The target here is a DUF1330 domain-containing protein from Rhodobacterales, a small protein from a family whose name simply marks a domain of unknown function. The chain may be only one domain of the full protein.

Target sequence: MPKGYWIVHIKVTDPETYRRYADQAPAIVARLGGAYTVDAGHSDTVEGDASLDRHVVVGFPSYHAAVAAFRSEAYQAVVPLRQASAECFFTLAEGA

The binder is a nanobody, a single antibody domain that reaches its target mainly through three loops: CDR1, CDR2 and CDR3. Residues in both proteins are numbered sequentially along the chains shown, not by an antibody scheme.

Starting nanobody: EVQLVESGGGLVQAGGSLRLSCVASGITIRDDVLAWYRQPPGNERDWVATIWDDRKYYADSVKGRFTVSRDNAKNTLYLQMNSLEPEDTATYYCWDWWEDIWGQGTLVTVSS

The site on the target has two faces. One is a helical patch of P26, A27, A30 and R31, mostly small and greasy. The other is built from strands and loops: K3, the glycines G33 and G34, then A35, Y36, T37, D39, G59, F60 and P61. It offers small side chains, exposed backbone and a few charges. In the starting model, CDR2 and the framework residue W47 cover the helix, while CDR3 lies over the strands and loops, with W97 at its center. Every verdict on binding below is a prediction that rests on scoring a modelled interface, and the structures are computed too; nothing has been measured, so whether any of these designs really binds is unknown. Each variant is compared with the working design, the best one so far.

What happens if the acid in CDR3 becomes greasy, with D100L? In the starting design, D100 sits against the target's P61, a contact that leucine might be expected to like. Yet predicted affinity decreases by a large margin, and the working design stays as it is. The model finds no placement of L100 it can trust, so there are no new contacts to read. The likely problem is the loss of the negative charge, which leucine cannot replace.

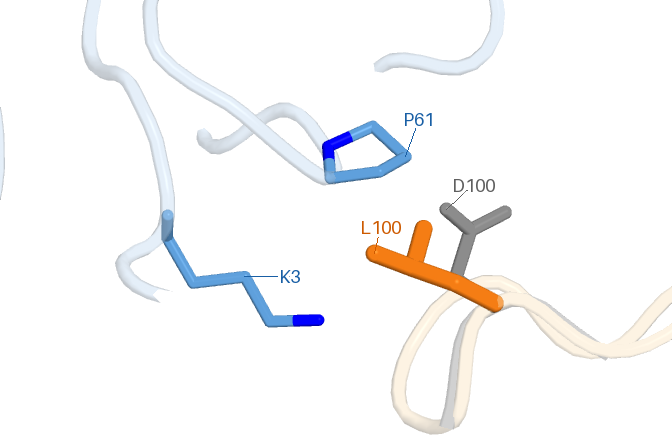
Close-up of D100L laid onto the earlier design's pose, with the old side chain gray, the new one orange, and the target's K3 and P61 blue. Dashes in these pictures mark polar contacts in a single prediction; only those that persist from model to model count as bonds in the text.

Can the helical patch take a positive charge, through Y57R? Y57, in CDR2, rests on the target's P26, A27 and A30. With arginine there, predicted affinity decreases greatly, so the tyrosine stays. R57 has no reliable modelled position. A plausible reason is that a charged side chain is a poor match for a surface of proline and alanines.

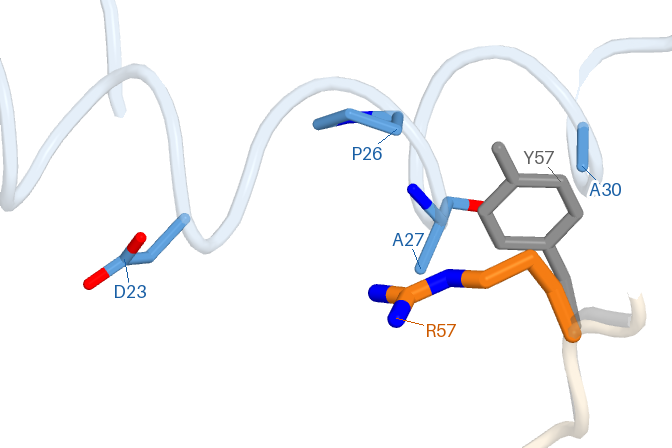
Close-up of Y57R laid onto the earlier design's pose, with the target's D23, P26, A27 and A30.

Does CDR3 need all of its tryptophans? W98Q tests one whose only listed contact is a hydrogen bond from its backbone to the target's K3. Predicted affinity increases, and the change is carried forward. Q98 keeps the same backbone hydrogen bond. Since the tryptophan side chain had no contact of its own, a smaller, polar one probably gives up little here.

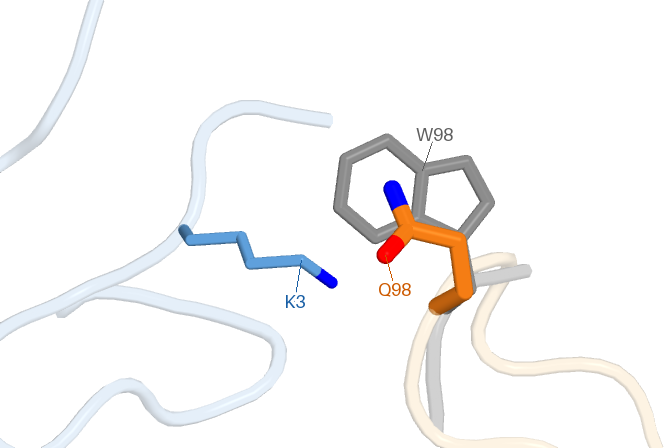
Close-up of W98Q, with the target's K3.

If leucine is the wrong greasy residue at position 100, what about isoleucine, in D100I? The aspartate still sits against P61 in the working design. Again there is a large decrease in predicted affinity, and D100 is kept. This time the model does place the new residue, and I100 still touches P61. Around it, W97 gains a contact with T37 but loses its backbone hydrogen bond to K3, and W95 lets go of P61. Touching P61 is evidently not enough, which again points to the missing charge.

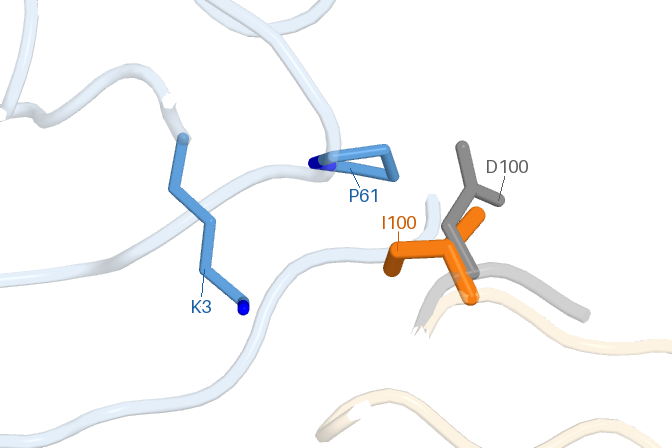
Close-up of D100I, with the target's K3 and P61.

How much does the hydroxyl of Y57 matter? Y57F removes it and leaves the ring, which lies on P26, A27 and A30. Predicted affinity is essentially unchanged, and the working design keeps its tyrosine. F57 rests on the same three residues. The aromatic ring seems to do the work at this spot, with the hydroxyl adding little.

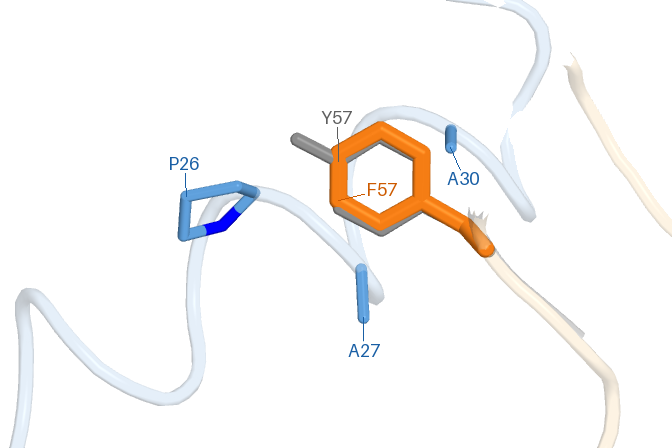
Close-up of Y57F, with the target's P26, A27 and A30.

What if a large CDR2 side chain is removed altogether, as in W52G? W52 leans on the target's Y36, an aromatic pair that looks useful on paper. Predicted affinity increases, and G52 joins the working design. The glycine makes no lasting contact with the target, so the gain has no visible source in the interface. At most, one can infer that the contact with Y36 was worth little.

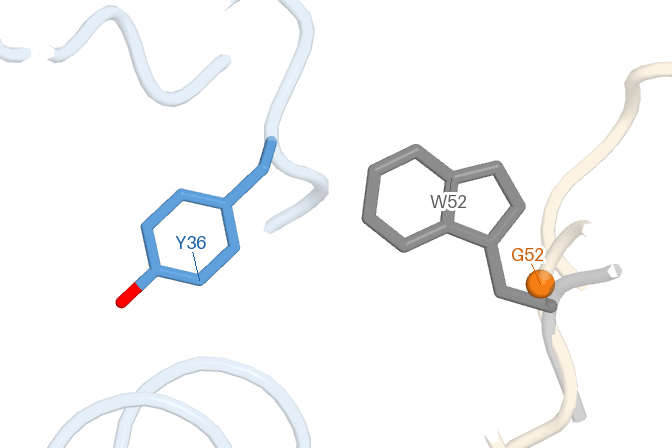
Close-up of W52G, with the target's Y36.

Is W95 also replaceable, say by a smaller greasy residue in W95I? This CDR3 tryptophan covers the target's G33 and P61. Predicted affinity falls a long way, and W95 remains. No dependable position emerges for I95. Isoleucine is greasy too, but it is smaller and lacks the flat aromatic surface that probably suits a glycine and a proline.

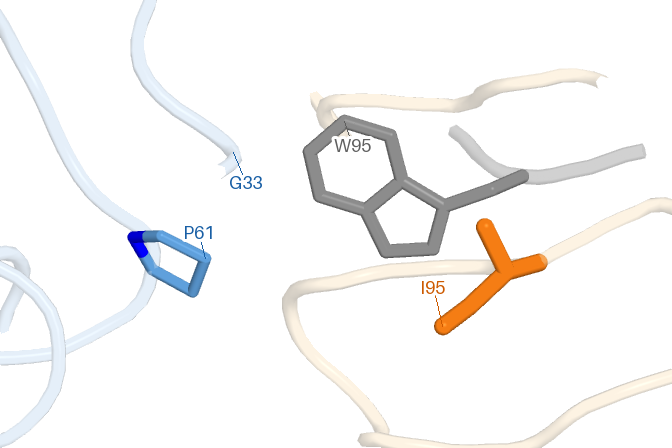
Close-up of W95I, with the target's G33 and P61.

Can several contact positions change at once, in V33H/R55K/W95P/Q98R? In the working design, V33 in CDR1 sits on A35, R55 in CDR2 forms a salt bridge with D39, W95 covers G33 and P61, and Q98 holds K3 through its backbone. The combination brings a large decrease in predicted affinity, and none of it is kept. None of the four new residues has a trustworthy position. The loss of W95's aromatic ring may be enough to explain this, given the W95I result, but the other three changes cannot be judged from this variant.

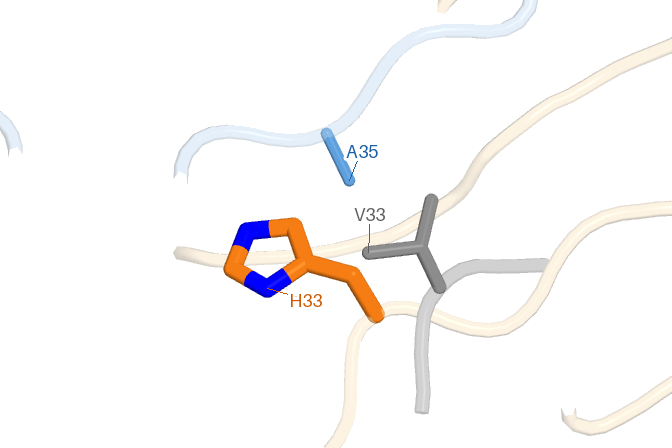
Close-up of V33H, with the target's A35.

Does a conservative swap away from the interface register at all? R30K exchanges one positive residue for another in CDR1, at a position with no steady contact to the target. Predicted affinity stays about level, and R30 is retained. K30 has no steady contact either. With the charge preserved and nothing touching it, little reason for a shift is apparent.

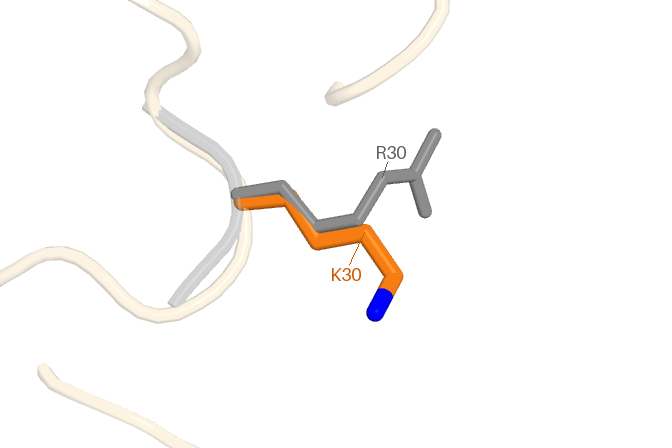
Close-up of R30K, where no target residue is close enough to be drawn.

What does T50K/Y57A/W95I/D100E do to both faces of the interface together? T50 touches A30, Y57 covers P26, A27 and A30, W95 lies on G33 and P61, and D100 meets P61. Predicted affinity decreases heavily, so the working design is untouched. The model offers no reliable contacts for any of the four. W95I is already costly alone, so its lost aromatic surface is a likely contributor; what the other three add, including the charge-preserving D100E, stays unresolved.

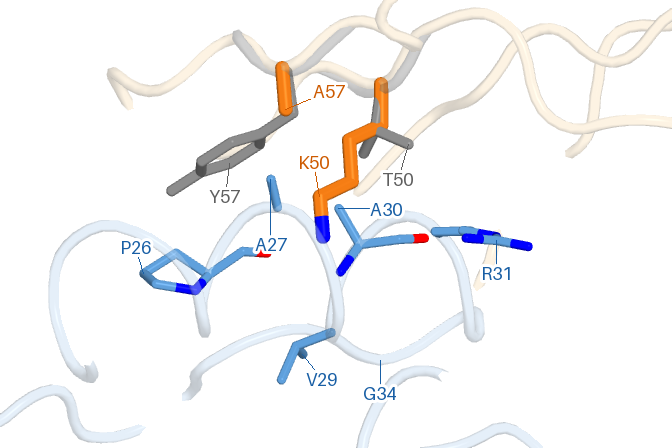
Close-up of Y57A and T50K laid onto the earlier design's pose, with the target's P26, A27, V29, A30, R31 and G34.

What about a group that trades acids and grease for other chemistry, D32H/V33Q/D53R/Y57F? D32 in CDR1 and D53 in CDR2 have no steady contact with the target, V33 sits on A35, and Y57 covers the helical patch. Predicted affinity increases, and all four changes enter the working design. Q33 keeps the contact with A35 and adds a side-chain hydrogen bond to the backbone of G34, while F57 covers the same P26, A27 and A30. W97 picks up a side-chain hydrogen bond to the backbone of G33, and D100 no longer has a firm contact with P61. The polar reach of Q33 is a reasonable candidate for the gain, but the four changes came together and the credit cannot be divided.

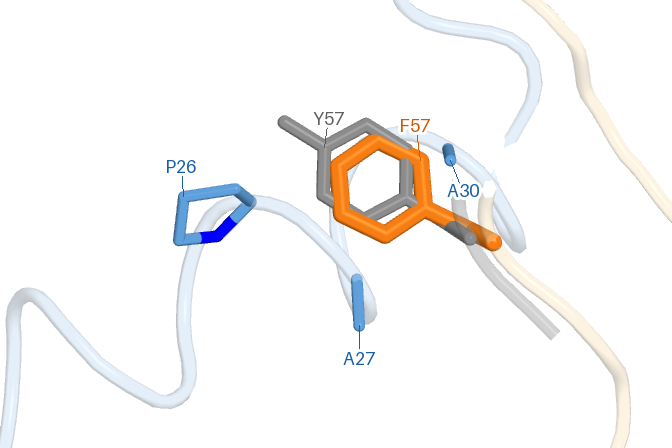
Close-up of Y57F, with the target's P26, A27 and A30.

Would this new working design accept R55K/F57S/W97T/D100Y? R55 pairs with D39, F57 covers the helix, and D100 only grazes P61. W97 does the most: its ring covers K3, A35 and G59, its side chain hydrogen-bonds to the backbone of G33 and G59, and its own backbone bonds to K3. Predicted affinity drops by a wide margin, and all four original residues stay. No new contact can be read with confidence. Two aromatic residues give way to small polar ones, which probably strips away much of the greasy cover, though the variant cannot say which change hurts most.

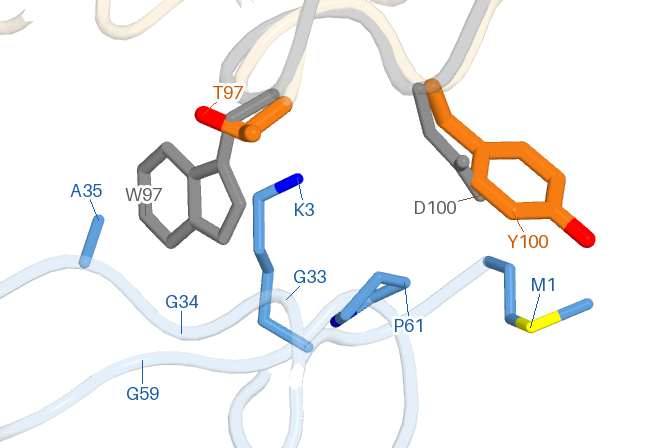
Close-up of W97T and D100Y laid onto the earlier design's pose, with the target's M1, K3, G33, G34, A35, G59 and P61.

Can another aromatic stand in for the central tryptophan, through W97Y alone? The residue it replaces has all the contacts just described. Predicted affinity decreases, though less severely than in the large drops so far, and W97 is kept. Y97 holds on to much: the backbone bond to K3, the cover over K3, A35 and G59, and the side-chain hydrogen bond to G59's backbone. It even adds F60, and R55 now touches P26. What goes missing is the hydrogen bond to the backbone of G33, a likely part of the cost.

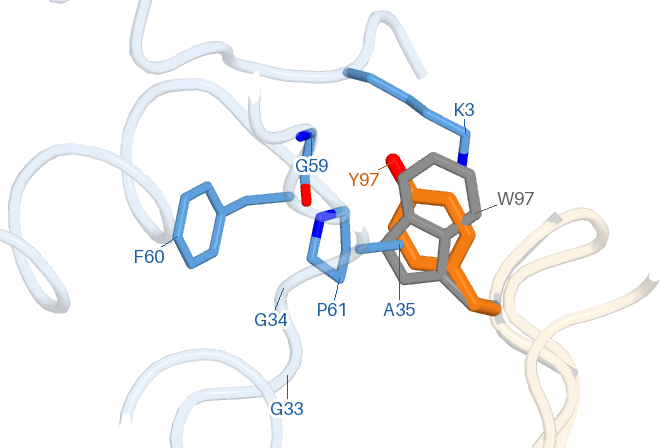
Close-up of W97Y, with the target's K3, G33, G34, A35, G59, F60 and P61.

How does D100L fare against the updated background? D100 now barely meets P61, so there is less contact to lose than there was at the start. Predicted affinity still decreases by a large amount, and the aspartate stays. L100 once more lacks a credible position. The residue's value apparently lies beyond its contact with P61, and its charge remains the simplest candidate.

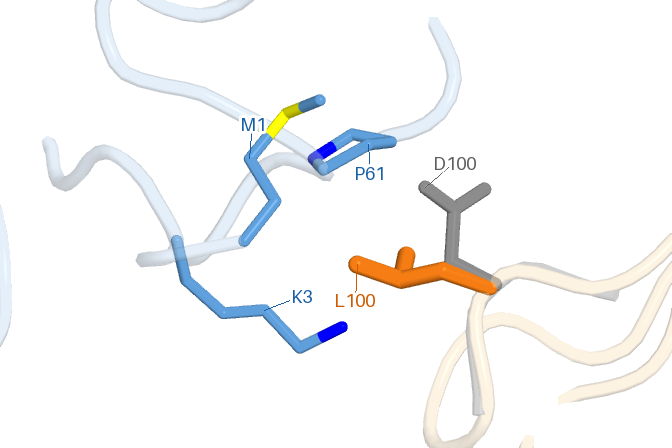
Close-up of D100L laid onto the earlier design's pose, with the target's M1, K3 and P61.

What if the charged and aromatic positions are reshuffled, in R55Y/W95R/W97F/D100E? This touches the salt bridge to D39, the cover over G33 and P61, the many contacts of W97, and the acid near P61. The result is a steep decrease in predicted affinity, and nothing is carried forward. None of the new side chains settles into a believable position. Phenylalanine cannot make the side-chain hydrogen bonds of W97, which may contribute, but the four effects cannot be separated.

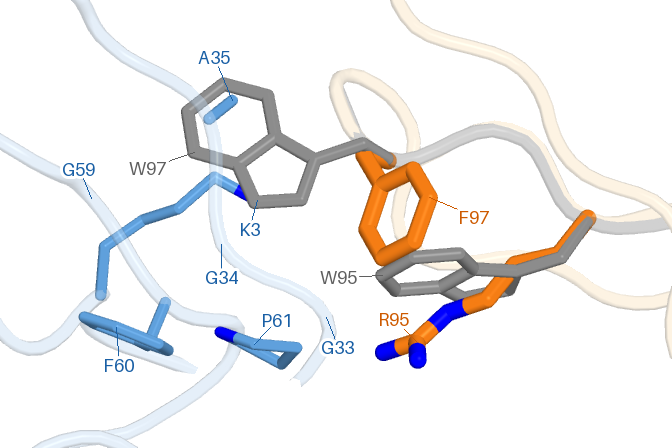
Close-up of W97F and W95R laid onto the earlier design's pose, with the target's K3, G33, G34, A35, G59, F60 and P61.

Is position 100 better served by something small and neutral, as in D100A? The aspartate has only its marginal contact with P61. Predicted affinity decreases greatly here as well, and D100 is retained. A100 just grazes K3, W95 loses its contact with G33, and R55 gains one with P26. Alanine brings little bulk, so crowding is an unlikely culprit, and the lost charge again fits best.

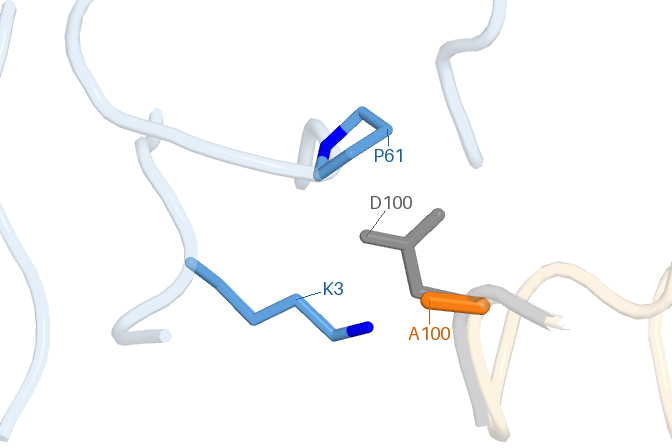
Close-up of D100A, with the target's K3 and P61.

The best design overall is therefore the one carrying W98Q, W52G and the group D32H/V33Q/D53R/Y57F. Its predicted affinity is far higher than that of the starting nanobody, and its modelled interface is a confident one.

Final nanobody: EVQLVESGGGLVQAGGSLRLSCVASGITIRDHQLAWYRQPPGNERDWVATIGRDRKFYADSVKGRFTVSRDNAKNTLYLQMNSLEPEDTATYYCWDWQEDIWGQGTLVTVSS

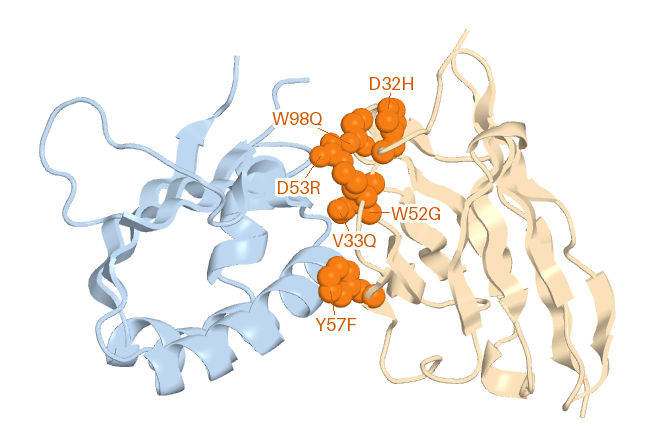
The whole final complex, with the target pale blue, the binder pale orange, and the side chains that differ from the start shown as orange spheres.

What does this target want from a binder? The predictions favor aromatic cover on both faces. Over P26, A27 and A30, position 57 should be a flat aromatic: tyrosine and phenylalanine do equally well, while arginine is heavily penalized. Over G33 and P61, W95 is best kept, since isoleucine alone is costly. W97 is the central anchor, combining greasy cover with hydrogen bonds to exposed backbone, and even tyrosine falls short of it.

Position 100 calls for aspartate. Leucine, isoleucine and alanine each bring a large predicted loss, although the contacts never show what its charge is doing; glutamate was only tried alongside other changes. R55 is sensibly kept for its salt bridge with D39, but its replacements also came only in groups. Glutamine at 33 looks promising for reaching the backbone of G34, with the same caution about shared credit.

Size alone earns little. Tryptophans at 52 and 98 give way to glycine and glutamine with a predicted gain, so a large side chain is best spent where it covers the target well. What to avoid is a charge on the helical patch, a greasy or neutral residue at 100, and the loss of the aromatic rings at 95 and 97.